# Swapping residues in an antibody Fv against phosphinothricin acetyltransferase

The target is phosphinothricin acetyltransferase from Chromatiales.

Target sequence: MEHTTITFEERLLEPQDFARRIGRVAARYPWLVLEENGKTIGYAYASEWKSRSAFRYTVESSIYLHPQAPRRQDCGKVLYGRLLSLLAREGYHKVIAAVTQPNDASMALHHGFGFVTAGYFHEVGYKFHDWIDVAYLELGLEKPSNGVY

Starting Fv, with heavy (H:) and light (L:) chains each numbered sequentially: VH: EVQLQESGPSLVKPSQTLSLTCSVTGDSNPFLAYSWIRKFPGNKLEYMGYIQFTGRTYYHPSLKSRISITRDTSKNQHYLQLSSVTTEDTATYYCANHSSDYWGEGTLVTVSA VL: DIVLTQSPATLSVTPGDSVSLSCRASQSVVSDLHWYQQKSHESPRLLIKYASTRESGIPSRFSGSGSGTDFTLSINSVETEDFGMYFCQQVFTAYHTFGGGTKLEIK

Backbone model:
């Protein structure tokens, strides 16, 4: 049985600006890293959805798993489940996920947690000379009565 | 391998409450959502509702006044209660995970005087 | 509610025939549509997820296509084990609706 470590930490340096931006988001919102034998195989985090105070109880969630991660589906369920549980315990009301299309694996993962499609935008992204659709999924959270899931 | 199994009475009298249990075994994830579906005589399937890991539920509007879905995460079980049943509620009842790739074997419930 | 209309209601064929089953949604579900097979006295079996992705272990003679409102399940060279009911299901909304089914029967 593999052991996984989930930590909240200031991002140790990758020399890239991406690593620094993630560190600042992690300071305000949960950031989880999944490691196997000391090697990072995935991460999941929450970020600000909208900057206005009226939206302070809604967050955006993101998950990434390395394509070569062993048992990738199971790792995704554990990692994302931990993130969502933390968000529920911290009193967030809604989670929004943006899933670029096509991505059946991500859609299946999100649907498995009970996310539902709230919107579908056509050709709002541009990548590799192709216009990309984005599905917006939502999940309502409920704070656990005893603070434990 | 994930397995789901329905259990409960096979015969219920009109006006009573139908109560079923879904037990989940195997490599189950306690953070996933689980559904109840029923199949009527004549092969019509009806999606009844689901429950997410927080306990939040989503019910089909036609059943909202009579249905309750609950869960016990420590037992990895989910429960269906359907109140005020009539003969029209006679069906095979299934539990499934919300992504619907794992289904229980189903249990026939007959509502009869 | 999104209504799924399956056609035909019954399809009588001989083993070896190739067939197509239709599912039409009352509004776009993009590609959030699944196909199931259900044989007598069995639970539904997922065949195709997300319109076109064949579930692991499903024979290659099954394929799905379509998006938006019009979806097709195709069976190339029907085998005797394929007879039974076929259902489509949309998972675009919270209330996952099912089609009325198509019965595939031996001629």
């Amino acid at each position: 049985m593999e052991h996984t470590t989930i930590t909240f930490e200031e991002r140790l340096l990758e020399p890239q600006d991406f690593a620094r931006r993630i560190g600042r988001v992690a300071a305000r919102y949960p950031w989880l890293v999944l490691e196997e034998n000391g090697k990072t195989i995935g991460y999941a985090y929450a970020s600000e959805w909208k900057s206005r105070s009226a939206f302070r109880y809604t967050v955006e969630s993101s998950i990434y798993l390395h394509p070569q991660a062993p048992r990738r589906q199971d790792c995704g369920k554990v990692l994302y489940g931990r993130l969502l549980s933390l968000l529920a315990r911290e009193g967030y009301h809604k989670v929004i996920a943006a899933v670029t299309q096509p991505n059946d694996a991500s859609m299946a993962l999100h649907h498995g947690f009970g996310f539902v499609t709230a919107g579908y935008f056509h050709e709002v992204g541009y990548k590799f000379h192709d216009w990309i659709d984005v599905a917006y999924l939502e999940l309502g959270l409920e704070k656990p009565s005893n603070g434990v899931y | 391998e994930v397995q789901l199994q329905e259990s409960g009475p096979s015969l219920v009298k009109p006006s009573q409450t139908l109560s079923l249990t879904c037990s989940v075994t195997g490599d189950s994830n306690p953070f996933l959502a689980y559904s109840w579906i029923r199949k009527f005589p004549g092969n019509k399937l009806e999606y009844m509702g689901y429950i997410q890991f927080t306990g939040r539920t989503y019910y089909h509007p036609s059943l909202k006044s009579r249905i309750s879905i609950t869960r016990d995460t420590s037992k990895n079980q989910h429960y269906l209660q359907l109140s005020s049943v009539t003969t029209e509620d006679t069906a095979t009842y299934y539990c499934a995970n919300h992504s619907s790739d794992y289904w229980g074997e189903g249990t026939l419930v007959t509502v009869s005087a | 509610d999104i209504v799924l209309t399956q056609s035909p209601a019954t399809l009588s064929v001989t083993p070896g025939d190739s067939v197509s089953l239709s599912c039409r949604a009352s509004q776009s579900v993009v590609s959030d549509l699944h196909w199931y097979q259900q044989k007598s006295h069995e639970s539904p079996r997922l065949l195709i997820k997300y319109a076109s992705t064949r579930e692991s272990g499903i024979p290659s003679r099954f394929s799905g296509s379509g998006s938006g409102t019009d979806f097709t399940l195709s069976i190339n060279s029907v085998e005797t084990e394929d007879f039974g009911m076929y259902f489509c299901q949309q998972v675009f909304t919270a209330y996952h609706t099912f089609g009325g089914g198509t019965k595939l029967e031996i001629k």

All structures and binding outcomes here are predictions from modeled complexes, not measurements.

## Step 1: H:S99->G/L:D32->P

The verdict on H:S99->G/L:D32->P is a severely impaired binder, as predicted against the starting design. H:S99 in CDR-H3 grazes the target's G112, while L:D32 in CDR-L1 lightly touches M107, H111 and T117. The variant cannot be placed reliably on the target. Glycine adds flexibility and proline restricts the backbone, so either could disturb its loop.

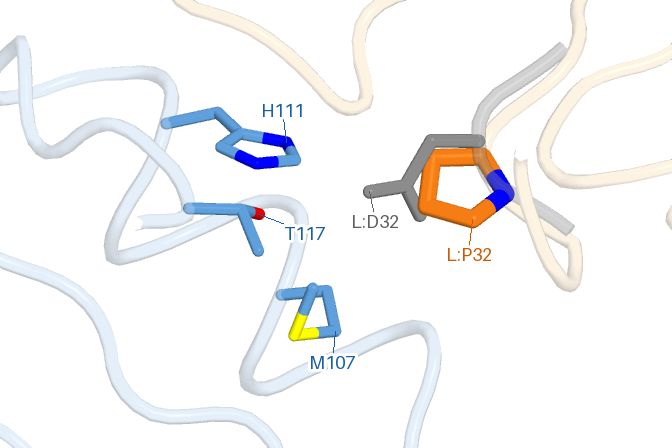
L:D32->P near M107, H111 and T117, with the old side chain gray, the new one orange and target residues blue. Each close-up shows one of several predicted models, with close polar atoms joined by dashes; only those that persist from model to model count as bonds in the text.

## Step 2: L:V91->A/L:A94->E

Per the model, L:V91->A/L:A94->E probably lowers affinity sharply. These CDR-L3 residues originally brush the target's H111 and V116, respectively, and the variant has no dependable binding mode. Alanine may leave a gap, or glutamate may put a charge against a hydrophobic neighbor.

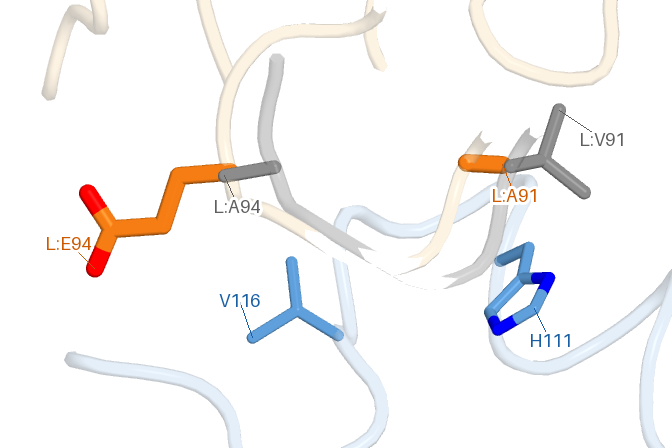
L:A94->E and L:V91->A with target residues H111 and V116.

## Step 3: L:V91->A/L:F92->V

Within the binder, L:V91->A/L:F92->V greatly decreases predicted affinity. Before the swaps, L:F92 rests against T117 on a target strand and L:V91 just reaches H111. Afterward, the complex is too uncertain to read. Both side chains shrink, possibly withdrawing support from CDR-L3.

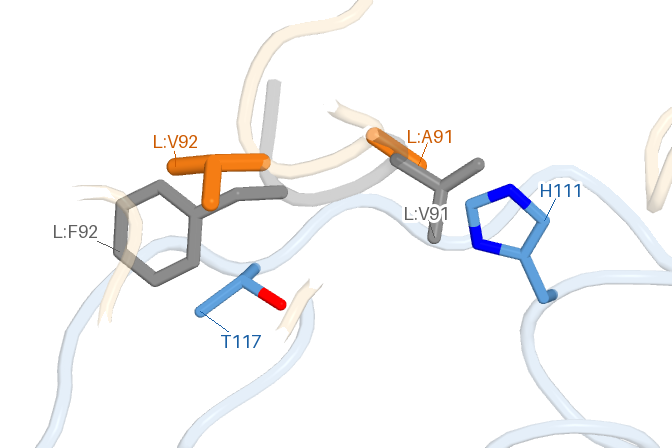
L:F92->V and L:V91->A with target residues H111 and T117.

## Step 4: H:N29->I/H:T54->I

Engineered into the starting design, H:N29->I/H:T54->I is expected to loosen binding drastically. H:N29 in CDR-H1 lies against the target's K77 and hydrogen-bonds to its backbone, while H:T54 in CDR-H2 contacts E142 and Y149. No reliable arrangement emerges for the variant. An isoleucine side chain cannot replace that hydrogen bond, though either swap could be responsible.

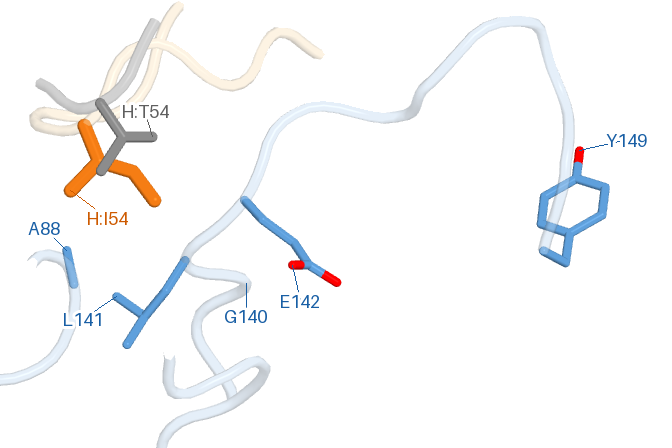
H:T54->I with target residues A88, G140, L141, E142 and Y149.

## Step 5: L:F92->D

For L:F92->D, the predicted verdict is a badly impaired binder. The ring that covers the target's T117 gives way to a short, charged side chain, and the model no longer settles on a complex. This lone swap suggests that the position needs nonpolar bulk or tolerates charge poorly.

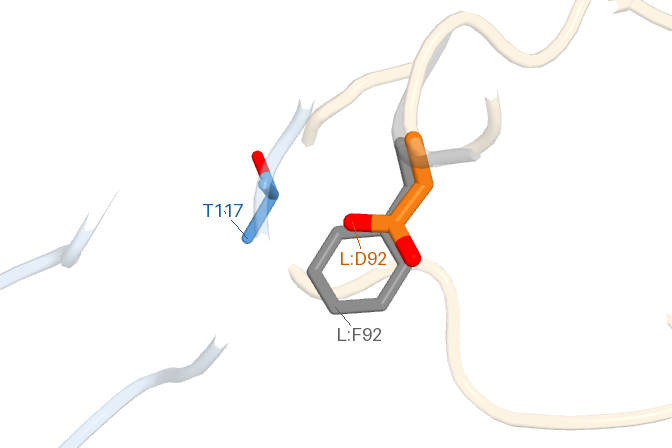
L:F92->D beside target residue T117.

## Step 6: H:F31->Y

Per the model, H:F31->Y probably boosts affinity. Phenylalanine in this CDR-H1 position sits against the target's helical residues G81, S85 and F113. Tyrosine keeps all of these and also reaches R82. Its hydroxyl plausibly suits the polar edge of the patch, although no new hydrogen bond appears. This variant becomes the current lead.

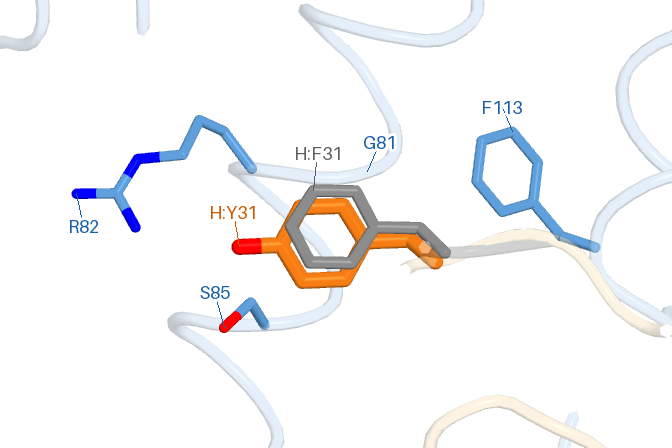
H:F31->Y among target residues G81, R82, S85 and F113.

## Step 7: L:T53->Y/L:V91->G

Within the current lead, L:T53->Y/L:V91->G steeply decreases computed affinity. L:T53 in CDR-L2 hydrogen-bonds to the target's D104, and L:V91 skims H111. The variant's position on the target is unresolved. Tyrosine may be too long to reproduce the bond, and glycine may slacken CDR-L3.

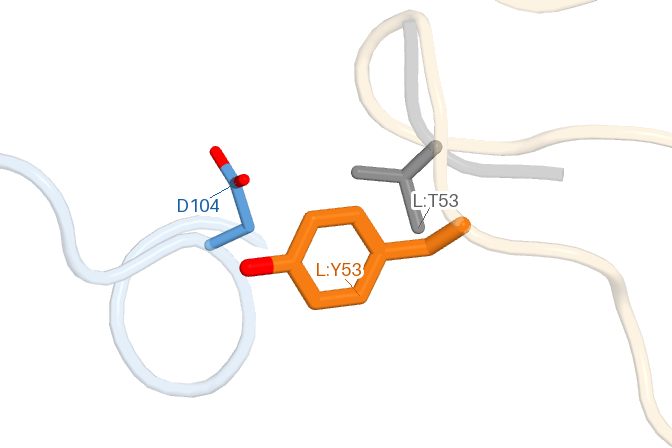
L:T53->Y beside target residue D104.

## Step 8: L:H96->R

Engineered into the current lead, L:H96->R tightens predicted binding. Neither histidine nor arginine at this CDR-L3 position touches the target consistently, so the contacts do not explain the gain. An indirect effect on loop shape or chain pairing is possible. The swap joins H:Y31 in the current lead.

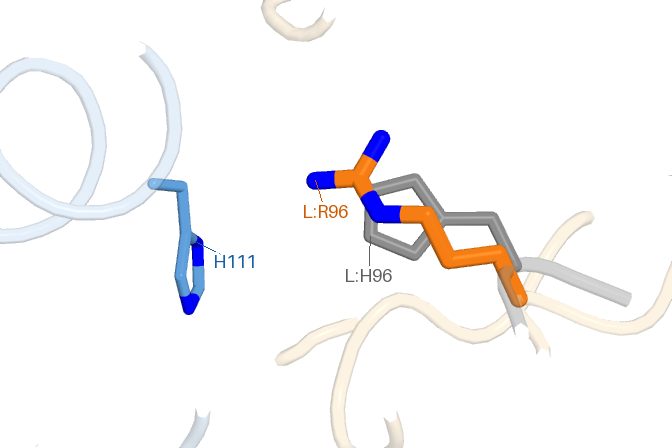
L:H96->R with target residue H111.

## Step 9: L:F92->M/L:R96->I

The modeled verdict on L:F92->M/L:R96->I is a greatly impaired binder. Methionine keeps the phenylalanine's contact with the target's T117 and adds a backbone-to-backbone hydrogen bond there. L:D32 also bonds to T117, while L:I96, like arginine, makes no lasting contact. The added bonds do not account for the decline, which may reflect losing the ring, the arginine or both.

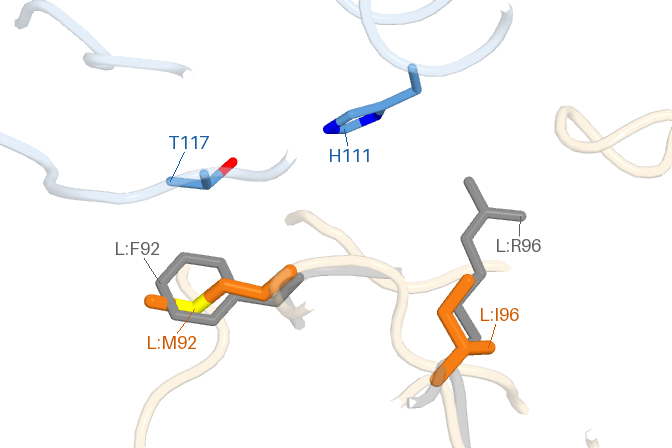
L:F92->M and L:R96->I with target residues H111 and T117.

## Step 10: H:G55->D/L:R96->K

Per the model, H:G55->D/L:R96->K probably lowers affinity by a wide margin. H:G55 in CDR-H2 has no regular target partner, whereas aspartate just reaches E142, bringing negative charges together. Lysine keeps the charge at L:96, still without steady contact, and L:D32 again bonds to T117. Repulsion, lost glycine flexibility or the missing arginine could each contribute.

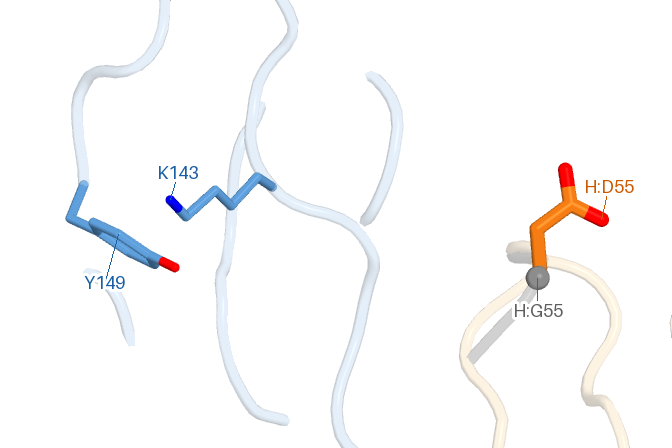
H:G55->D with target residues K143 and Y149.

## Step 11: L:T53->I

Within the current lead, L:T53->I strongly decreases predicted affinity. Isoleucine still touches the target's D104 but lacks the hydroxyl to hydrogen-bond with it. Nearby, L:Y50 loses its bond to the A108 backbone, and a new bond from H:Q52 to the G114 backbone evidently does not compensate. D104 appears to favor a small polar partner.

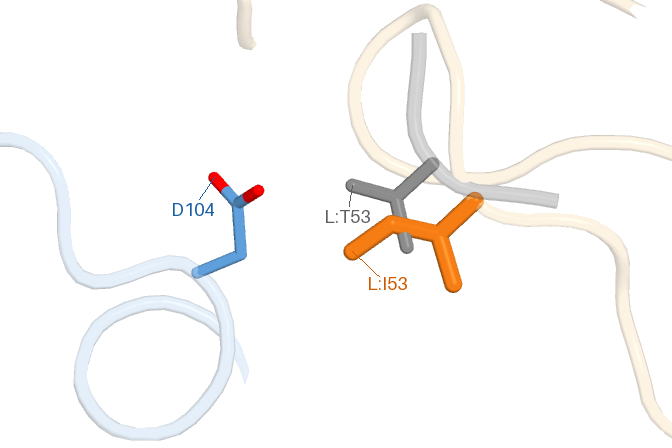
L:T53->I beside target residue D104.

## Step 12: H:F53->L/H:S99->N

Engineered into the current lead, H:F53->L/H:S99->N is predicted to tighten binding. Leucine in CDR-H2 retains the phenylalanine's contacts with the target's L84 and S85. Where serine only brushes A108 and G112, the longer asparagine hydrogen-bonds to the A108 backbone. H:T54 also gains a bond to the E142 backbone. The new bonds may explain the gain, but neither swap is tested alone. Both enter the current lead.

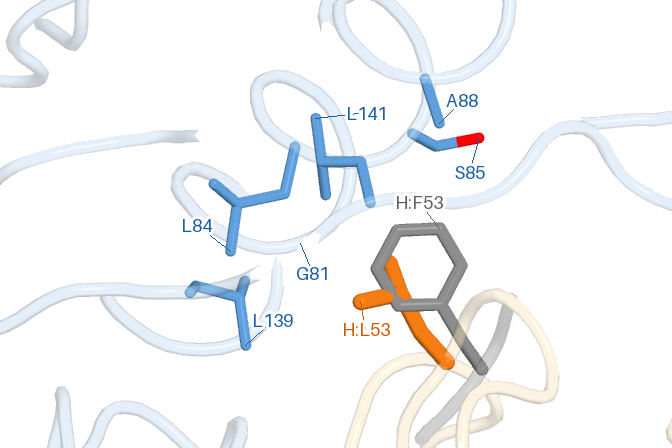
H:F53->L among target residues G81, L84, S85, A88, L139 and L141.

## Step 13: L:F92->D

On this updated lead, the predicted verdict for L:F92->D is a severely impaired binder. As in step 5, replacing the ring against the target's T117 leaves no trustworthy complex. The gains made elsewhere apparently cannot offset aspartate here.

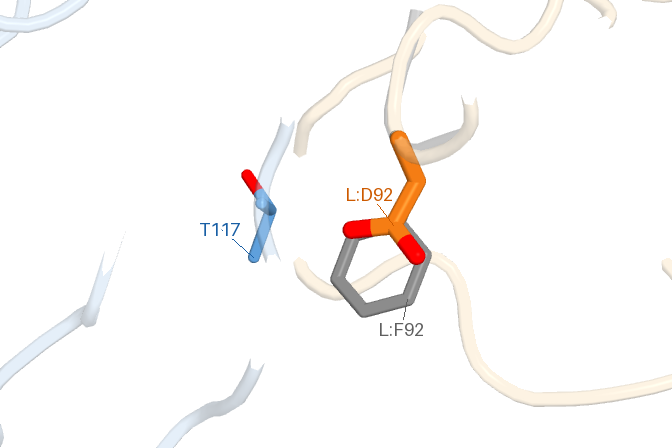
L:F92->D next to target residue T117.

## Step 14: L:A94->M

Per the model, L:A94->M probably leaves affinity about the same. Methionine turns alanine's glancing touch on the target's V116 into a fuller contact, and H:Q52 now lies against L139. There seems to be room for a longer nonpolar side chain but little reward, so the current lead keeps alanine.

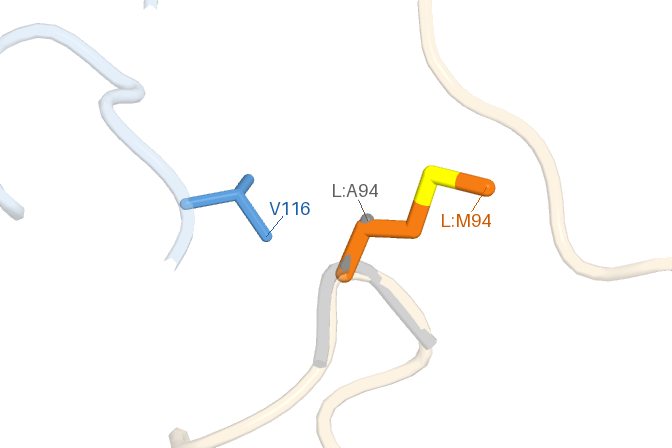
L:A94->M beside target residue V116.

## Step 15: H:Q52->I

Within the current lead, H:Q52->I increases predicted affinity. Glutamine in CDR-H2 hydrogen-bonds to the target's G140 backbone, whereas isoleucine nestles against L139 on the same strand. H:R56 takes over the bond to G140 and no longer sits close to the like-charged K94, while H:T54 loses its bond and contact with E142. The gain plausibly comes from adding hydrophobic contact while keeping G140 bonded. The swap is carried forward.

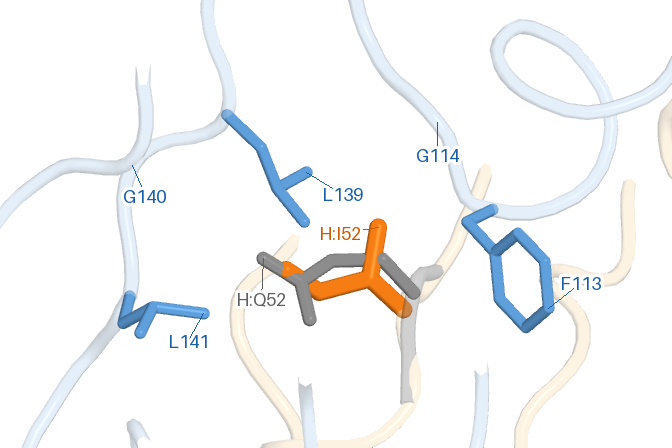
H:Q52->I among target residues F113, G114, L139, G140 and L141.

## Step 16: H:L32->F/H:Y58->S

Engineered into the current lead, H:L32->F/H:Y58->S roughly preserves predicted binding. Phenylalanine keeps leucine's contacts with the target's K77 and F113 and adds L109 and G112. Serine gives up tyrosine's faint touch on L139 and G140.

Elsewhere, H:D27 forms a salt bridge with K77, and H:N29 bonds to K77 through its own backbone and touches V78. However, H:Y31 loses R82 and S85, and H:A33 loses F113. Gains and losses seem to cancel, and neither swap is kept.

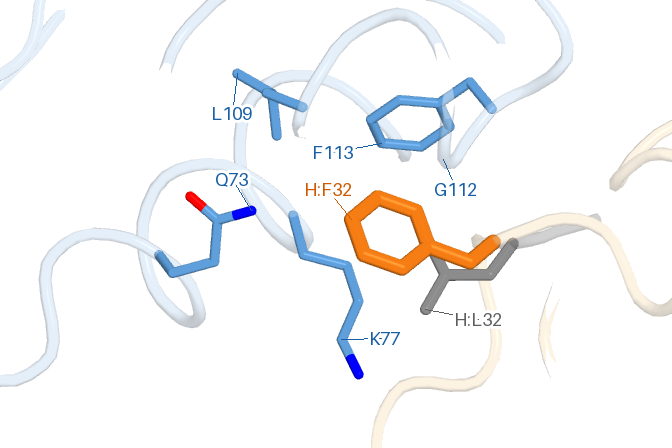
H:L32->F among target residues Q73, K77, L109, G112 and F113.

## The resulting design

The best design is the lead from step 15, carrying H:F31->Y/H:Q52->I/H:F53->L/H:S99->N/L:H96->R. Its interface is modeled with confidence, and it is predicted to bind far better than the starting Fv.

Final sequence: VH: EVQLQESGPSLVKPSQTLSLTCSVTGDSNPYLAYSWIRKFPGNKLEYMGYIILTGRTYYHPSLKSRISITRDTSKNQHYLQLSSVTTEDTATYYCANHNSDYWGEGTLVTVSA VL: DIVLTQSPATLSVTPGDSVSLSCRASQSVVSDLHWYQQKSHESPRLLIKYASTRESGIPSRFSGSGSGTDFTLSINSVETEDFGMYFCQQVFTAYRTFGGGTKLEIK

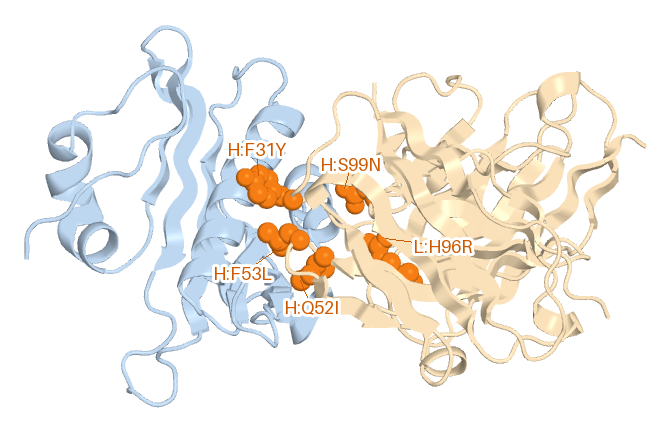
The whole final complex, with the target pale blue, the binder pale orange and side chains that differ from the start as orange spheres.

## What this target wants from a binder

On the heavy chain, the predictions favor aromatic and aliphatic side chains over the target's helices and adjoining strand. H:Y31 covers G81, R82, S85 and F113, H:L32 meets K77 and F113, H:L53 meets L84 and S85, and H:I52 meets L139. Around them, the target's backbone takes hydrogen bonds from H:A33 at G112, H:Y50 at G114, H:R56 at G140 and H:N99 at A108. H:L53 and H:N99 are supported only as a pair.

On the light chain, the favored design keeps L:Y50 against D104, M107, A108 and H111, with hydrogen bonds to the last three. It also has a small hydroxyl side chain at L:53 for D104, phenylalanine at L:92 against T117, and L:V30 against Y120. Arginine is preferred at L:96, for reasons the contacts do not reveal.

The predictions argue most clearly against aspartate at L:92 and isoleucine at L:53. Shrinking L:V91, replacing L:R96 and placing an acid at H:55 or L:94 also warrant caution, though these appear only in paired swaps. Extra contact, as at L:94 or H:32, does not by itself ensure better predicted binding.